# A minibinder for a bacterial response regulator

The target is a bacterial two-component system response regulator.

Target sequence: MSSSEDSLRALVVDDSGATRLRIKSILEKCGFGIIWDSMTGIESVAKCKALNPQLIVINVPDMMGIEVIKRMLSRDNTVKMLIIGRPGQESYIGEAILIGAIDYFLEPFKDEDVAEMVWRIFQ

Starting binder: SVLTKKEREDQERVAKRLREKAADFKGEGDEDTAKLLLDLADLLDKRIKYAKTEEELNAYAIQMFFKIDPHHAKGLTQAEGILNELFYVLA

Predicted complex (target, then binder):
Amino acid sequence: MSSSEDSLRALVVDDSGATRLRIKSILEKCGFGIIWDSMTGIESVAKCKALNPQLIVINVPDMMGIEVIKRMLSRDNTVKMLIIGRPGQESYIGEAILIGAIDYFLEPFKDEDVAEMVWRIFQ
Amino acid sequence: SVLTKKEREDQERVAKRLREKAADFKGEGDEDTAKLLLDLADLLDKRIKYAKTEEELNAYAIQMFFKIDPHHAKGLTQAEGILNELFYVLA
Repeated sequence: MSSSEDSLRALVVDDSGATRLRIKSILEKCGFGIIWDSMTGIESVAKCKALNPQLIVINVPDMMGIEVIKRMLSRDNTVKMLIIGRPGQESYIGEAILIGAIDYFLEPFKDEDVAEMVWRIFQ
Repeated sequence: SVLTKKEREDQERVAKRLREKAADFKGEGDEDTAKLLLDLADLLDKRIKYAKTEEELNAYAIQMFFKIDPHHAKGLTQAEGILNELFYVLA
């Protein structure tokens, strides 16, 4: 749970509205005070710059997704990036980790497993 | 300057294109989408002219994101192309 004077800020990037809402709910329970969501692509880069989050939870569905996370990490290499993975995206997940994403989780997932990962990142 | 010459020129170009697209939507009878695009163009012009810090640049971008509300503009799907151009210059 965040205890700083500044609220912890997160950005959730996925093309599924249901997944965005689910991850936002998990992060609210983890104590994030400001949580934005975005579709994948350039929208997420623009929102990342404007929000300046501590945590990004992001799906990488293709090679454009790799370029997106490169841009996000090159702007601020201190941001914590957690990858939402789906079957068939294994090579993109692996590349994202090599670029600097801190961890990943796979759909289907349990909310408590994601919450535990987030807690460990912000210890 | 907070914006480079190229960044300013790109944003001016996008503001012009937002107004051109707004005119298209107005001509088709979609006043809500036209108004949205005009509001975004006005905010972008203000950003170019008045933002002196990175914080102020971001404040204008935040205002634009709040105006882009899918519940209130039926034409947002047809405006996706110009909105992506806007996102590109805000990124």

All structures and binding outcomes here are computed predictions, not measurements.

## Binder helices 3 and 4

Following E54D and F65L, the predicted complex is far less stable. In helix 3 of the starting binder, our baseline, Glu54 forms a salt bridge with target Lys49, and Phe65 rests against target Trp36, Ala46, Lys47 and Ala50. The variant has no reliable placement, so its contacts are unknown. Aspartate's shorter reach or the loss of the broad ring could be responsible.

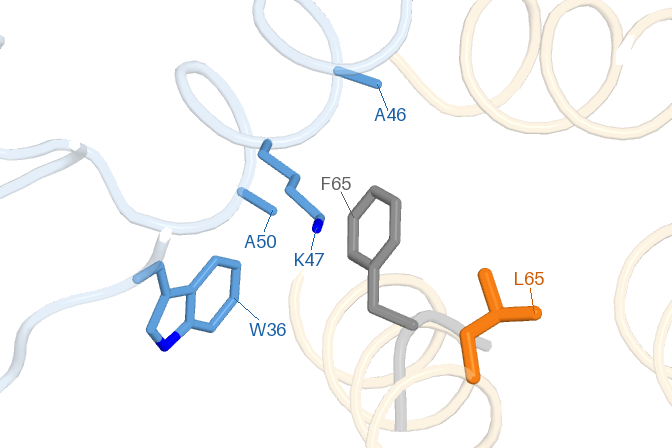
F65L overlaid on the earlier pose, with the old side chain gray, the new orange, and target Trp36, Ala46, Lys47 and Ala50 blue. Only one of the repeated predictions is pictured each time, with dashes for its possible hydrogen bonds; only those that persist from model to model count as bonds in the text.

When you put I62V and F87T into the binder, predicted affinity falls sharply. Binder Ile62 meets target Trp36, while Phe87, on helix 4, covers target Ile42, Glu43 and Ala46. Both substitutions remove nonpolar surface, which may explain why no convincing complex emerges.

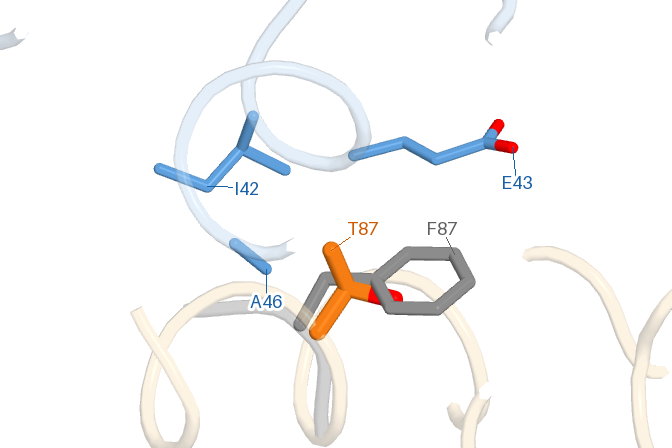
F87T overlaid on the earlier pose, with target Ile42, Glu43 and Ala46.

With A34E, N58D and N84K, computed affinity declines relative to the baseline, and the pose becomes uncertain. Binder Ala34 has no lasting contact, Asn58 grazes target Lys49 and Ala50, and Asn84 grazes target Ile42. Each substitution adds a charge, but such light contacts do not explain the decline.

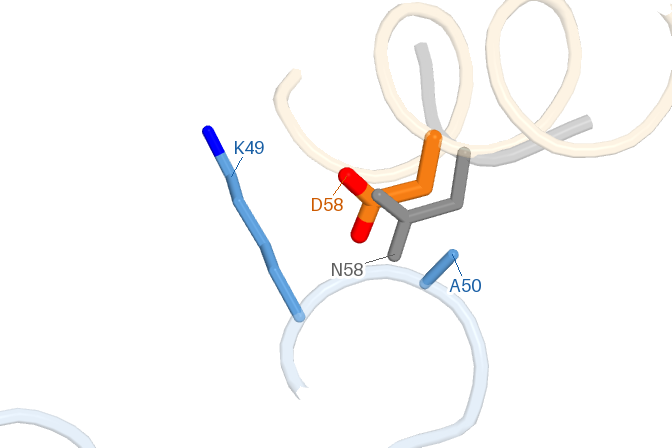
N58D beside target Lys49 and Ala50.

Together, F65Y, F87G and A91V appear to compromise predicted binding severely, leaving no dependable pose. The binder's terminal Ala91 nestles against target Ile42, Val45 and Ala46, and its backbone hydrogen-bonds to target Lys49. Valine may crowd that spot, although glycine also removes the Phe87 ring, and tyrosine adds a hydroxyl that is costly to bury.

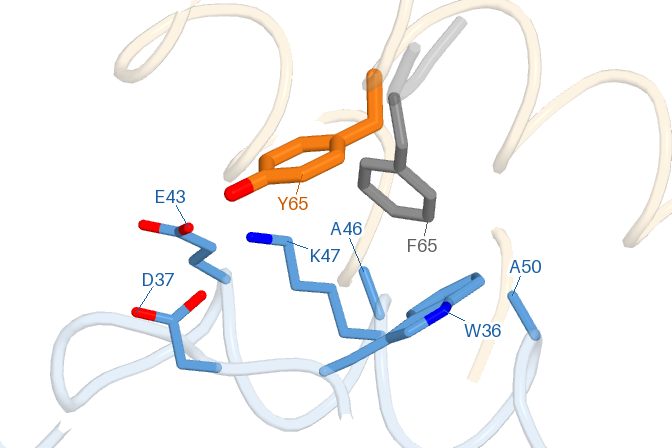
F65Y overlaid on the earlier pose, near target Trp36, Ala46, Lys47 and Ala50.

If the binder is given Y88L and A91V, it is expected to bind far worse. Binder Tyr88 and Ala91 both lean on target Ile42, and the variant cannot be placed with confidence. Both replacements are hydrophobic, which suggests a problem of shape.

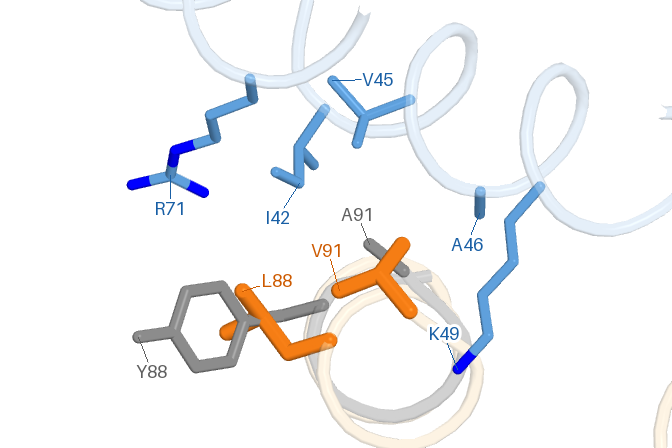
A91V and Y88L near target Ile42, Val45 and Ala46.

The variant with N58H, I62T and F65L is predicted to bind far worse than the baseline, and its position is unresolved. These residues occupy successive turns of binder helix 3, facing target Trp36 and the region around Ala50. A polar threonine and a smaller leucine plausibly cover that surface less well, though histidine may contribute too.

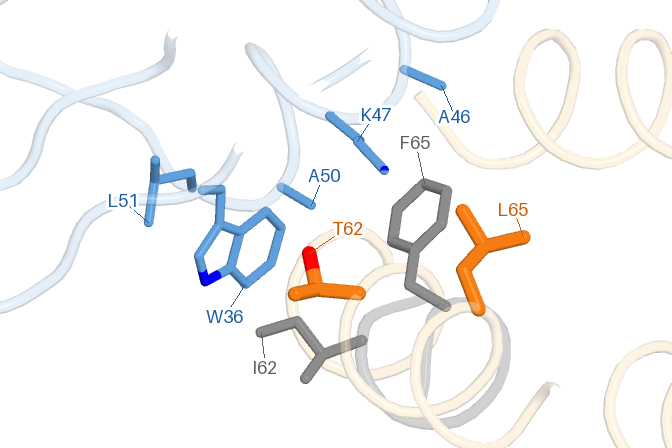
F65L and I62T overlaid on the earlier pose, near target Trp36, Ala46 and Ala50.

## The rim near target Ile42 and Glu43, and beyond

Following N84Q and Y88V, the modelled complex is more stable. Binder Gln84 brushes target Ile42 as asparagine did, and Val88 keeps the contact that tyrosine made with it. Position 88 therefore seems not to need a ring, but the similar contacts do not reveal the source of the gain. Both substitutions enter the baseline.

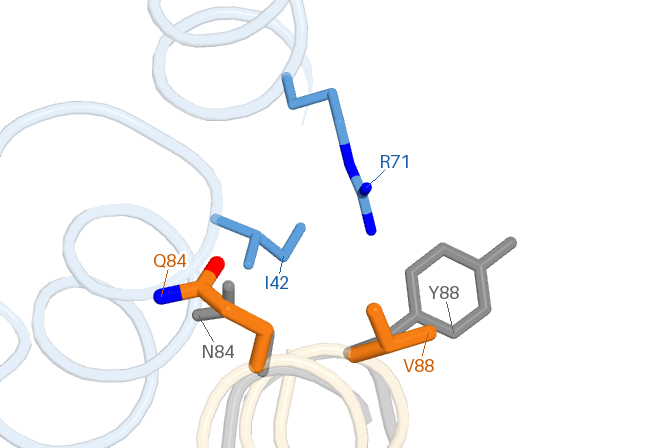
Y88V and N84Q with target Ile42 and Arg71.

When you put K67Y, P70A and H72K into the binder, predicted affinity rises greatly. Binder His72 only skimmed target Glu43, whereas the longer, positive Lys72 forms a salt bridge with it. Binder positions 67 and 70 make no lasting contact before or after, though replacing proline may steady helix 3. The gain comes despite binder Arg47 approaching the like-charged target Lys49. No single substitution can be credited, and all three are carried forward.

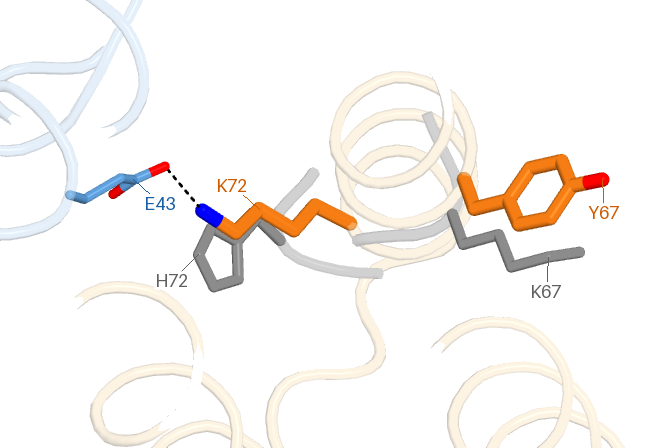
H72K and K67Y with target Glu43.

With G29A, E31K and K52R, computed affinity improves over the baseline. These binder positions, in helix 2 and a loop, have no persistent target contact in either form, so contacts do not explain the result. Alanine favors helices more than glycine does and might firm up the fold. Binder Lys72 now sits near the positive target Lys47, and this variant becomes the baseline.

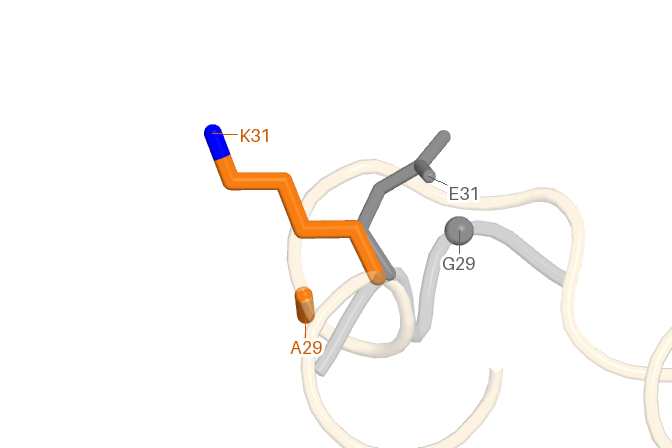
G29A and E31K, with the old binder overlaid on the new pose and no target residue close enough to draw.

## The binder's C-terminus and aromatic contacts

The pair N58D and A91Q appears to compromise predicted binding severely. In the current baseline, binder Asn58 hydrogen-bonds to the backbone of target Lys49 and lies against target Ala50, while Ala91 retains only its nonpolar contacts. Aspartate lacks asparagine's hydrogen-bond donor, and glutamine may be too large for alanine's niche. Without a trustworthy pose, either explanation remains open.

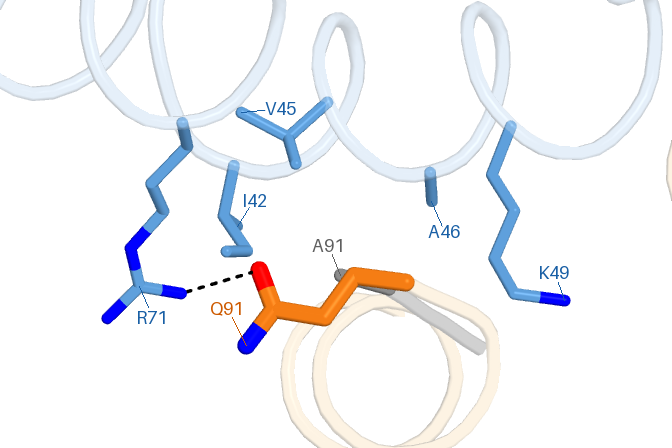
A91Q near target Ile42, Val45, Ala46 and Lys49.

If the binder is given F87L and A91G, it is expected to bind far worse, with no settled placement. Binder Phe87 now covers target Ile42 and Glu43, and Ala91 also meets that isoleucine. Shrinking both probably leaves this end of the target helix poorly covered.

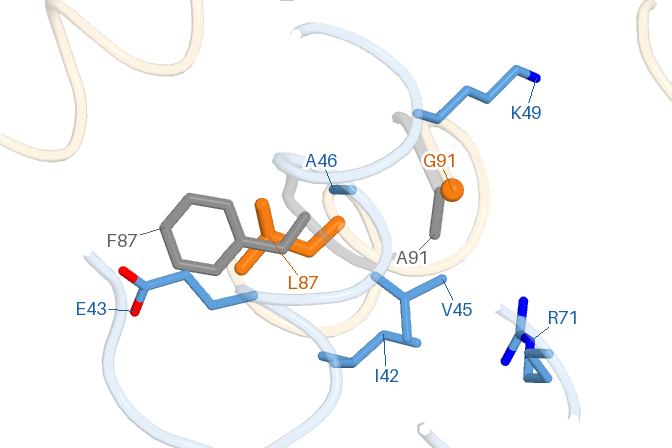
A91G and F87L near target Ile42, Glu43, Val45 and Ala46.

The variant with I62T, F65Y and F87Y is predicted to bind far worse than the baseline. Binder Thr62 keeps target Trp36 but loses the contact Ile62 now makes with target Ala50. Tyr65 keeps the ring's contacts and hydrogen-bonds to the backbone of target Ala46, which Tyr87 also reaches. Binder Ala91 even regains its bond to target Lys49. Extra contacts need not mean a better design: stripping water from the new hydroxyls may cost more than these bonds repay.

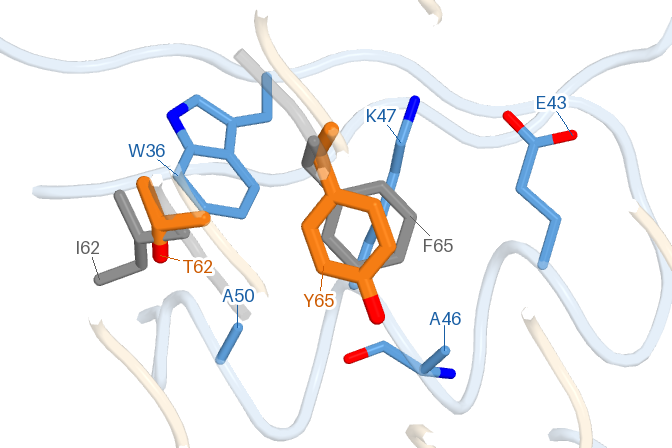
F65Y and I62T near target Trp36, Ala46, Lys47 and Ala50.

Following F65E, F87R and A91K, the predicted complex is far less stable and poorly defined. Each substitution puts a charge where the binder had nonpolar packing. Target Lys47 and Glu43 might look like salt-bridge partners, but charged side chains also have hydrocarbon stems, which the rings may be using.

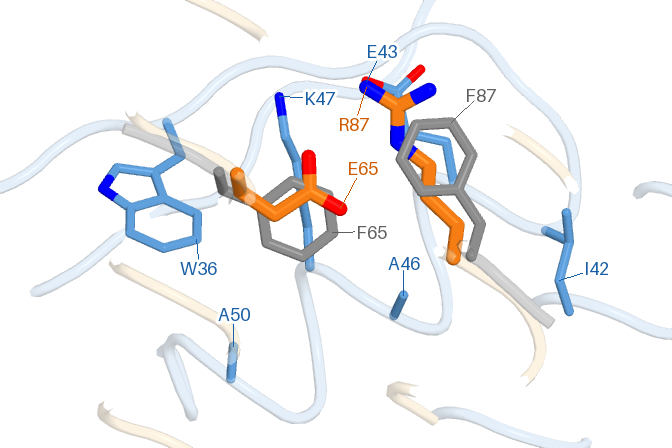
F65E and F87R overlaid on the earlier pose, near target Trp36, Ile42, Glu43 and Lys47.

## Salt bridges and the borders of the nonpolar patch

When you put A34S, K72R and G81P into the binder, predicted affinity holds about level. Like lysine, binder Arg72 pairs with target Glu43 and lies near target Lys47, suggesting that either positive side chain serves. Binder positions 34 and 81 still make no regular contact, and binder Asp69 is no longer close to the like-charged target Asp37. The baseline stays unchanged.

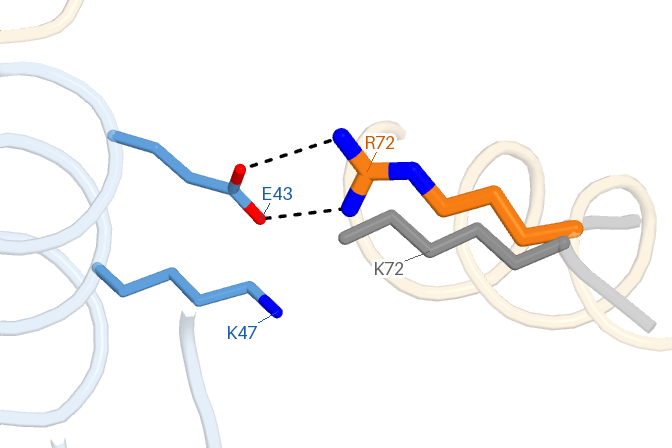
K72R with target Glu43 and Lys47.

With A61L, Q84K and F87L, computed affinity declines steeply, and no clear pose remains. Binder Ala61 lightly touches target Ala50, so leucine may wedge the helices apart. Near target Ile42, the binder also gains a charge and loses a ring, and these effects cannot be separated.

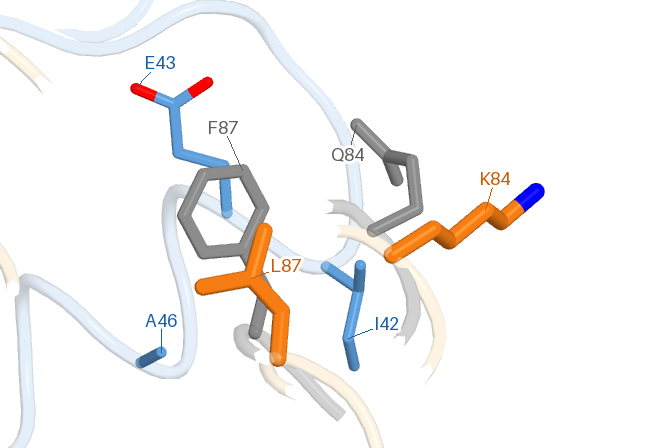
F87L and Q84K with target Ile42, Glu43 and Ala46.

Together, E54N and A91G appear to weaken predicted binding greatly. The binder's neutral Asn54 loses the salt bridge to target Lys49. Gly91 makes a backbone hydrogen bond to that lysine but, lacking alanine's methyl group, gives up target Ile42, Val45 and Ala46. The new bond apparently cannot offset these losses.

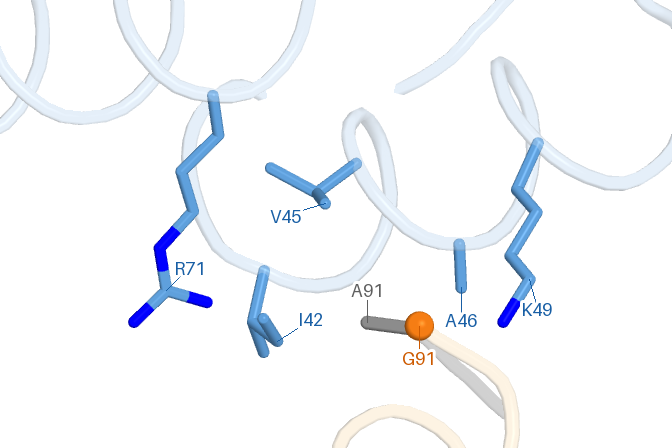
A91G near target Ile42, Val45, Ala46 and Lys49.

If the binder is given I62V, K72F and L90Y, it is expected to bind far worse. Binder Val62 keeps target Trp36 but not Ala50, Phe72 forfeits the bridge to target Glu43, and Tyr90, like leucine, only grazes target Ala46 and Lys49. Elsewhere, binder Glu54 loses its bridge and Phe65 leaves target Trp36, while binder Asn58 and Ala91 gain hydrogen bonds. Changes at untouched residues suggest that the whole interface shifts.

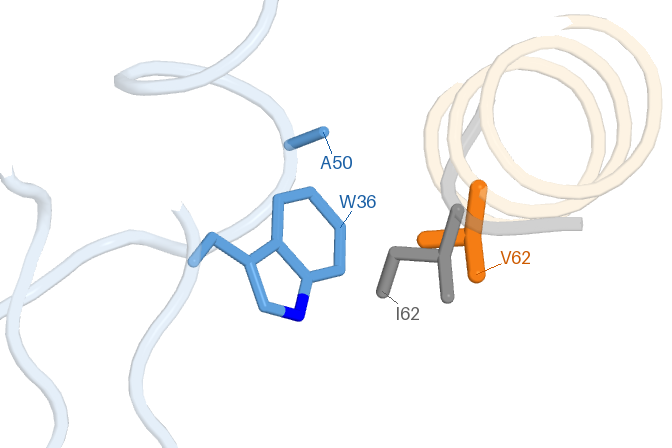
I62V with target Trp36 and Ala50.

The variant with Q84R, V88A and A91V is predicted to bind far worse than the baseline and cannot be reliably positioned. All three binder sites border target Ile42. Alanine may fall short at 88 while valine overfills 91. Every variant containing A91V fares badly, though none tests it alone.

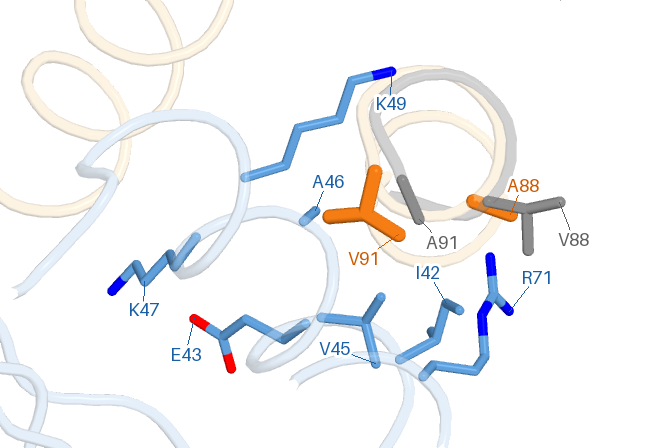
A91V and V88A overlaid on the earlier pose, near target Ile42, Val45 and Ala46.

Following A61M, F87S and L90Q, the modelled complex is far less stable, and its geometry is uncertain. Serine is probably too small and polar to replace binder Phe87 over target Ile42 and Glu43. Added bulk near target Ala50 and added polarity near target Ala46 may compound the loss.

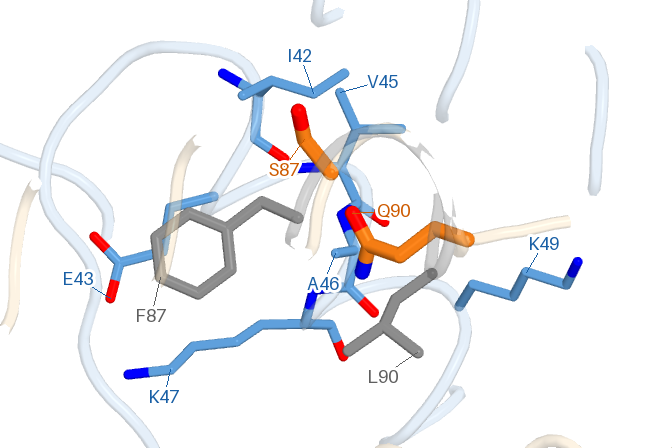
F87S and L90Q overlaid on the earlier pose, near target Ile42, Glu43, Ala46 and Lys49.

## The whole interface

The best design carries G29A, E31K, K52R, K67Y, P70A, H72K, N84Q and Y88V, and is predicted to bind far better than the start.

Final binder: SVLTKKEREDQERVAKRLREKAADFKGEADKDTAKLLLDLADLLDKRIKYARTEEELNAYAIQMFFYIDAHKAKGLTQAEGILQELFVVLA

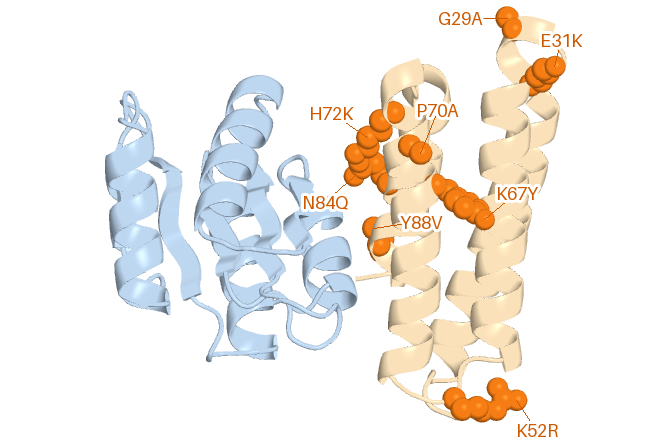
The final complex, with the target pale blue, the binder pale orange and side chains changed from the start as orange spheres.

The predictions favor a closely fitted nonpolar center: binder Ile62 and Phe65 against target Trp36 and Ala50, binder Phe87 over target Ile42 and Glu43, and a small Ala91 against target Ile42, Val45 and Ala46. Valine suffices at binder position 88.

Around that center they favor complementary polar groups: binder Glu54 for target Lys49, Asn58 for that lysine's backbone, and lysine or arginine at 72 for target Glu43. Binder Asp69, never varied, bridges to target Lys47 despite lying near the target's Asp37 and Glu43.

The predictions disfavor variants that shrink the central side chains, add hydroxyls or charges to them, resize Ala91 or remove the flanking salt bridges. Because substitutions always come in groups, these preferences are inferences, but every predicted gain leaves binder Ile62, Phe65, Phe87 and Ala91 intact and changes only the rim or positions beyond it.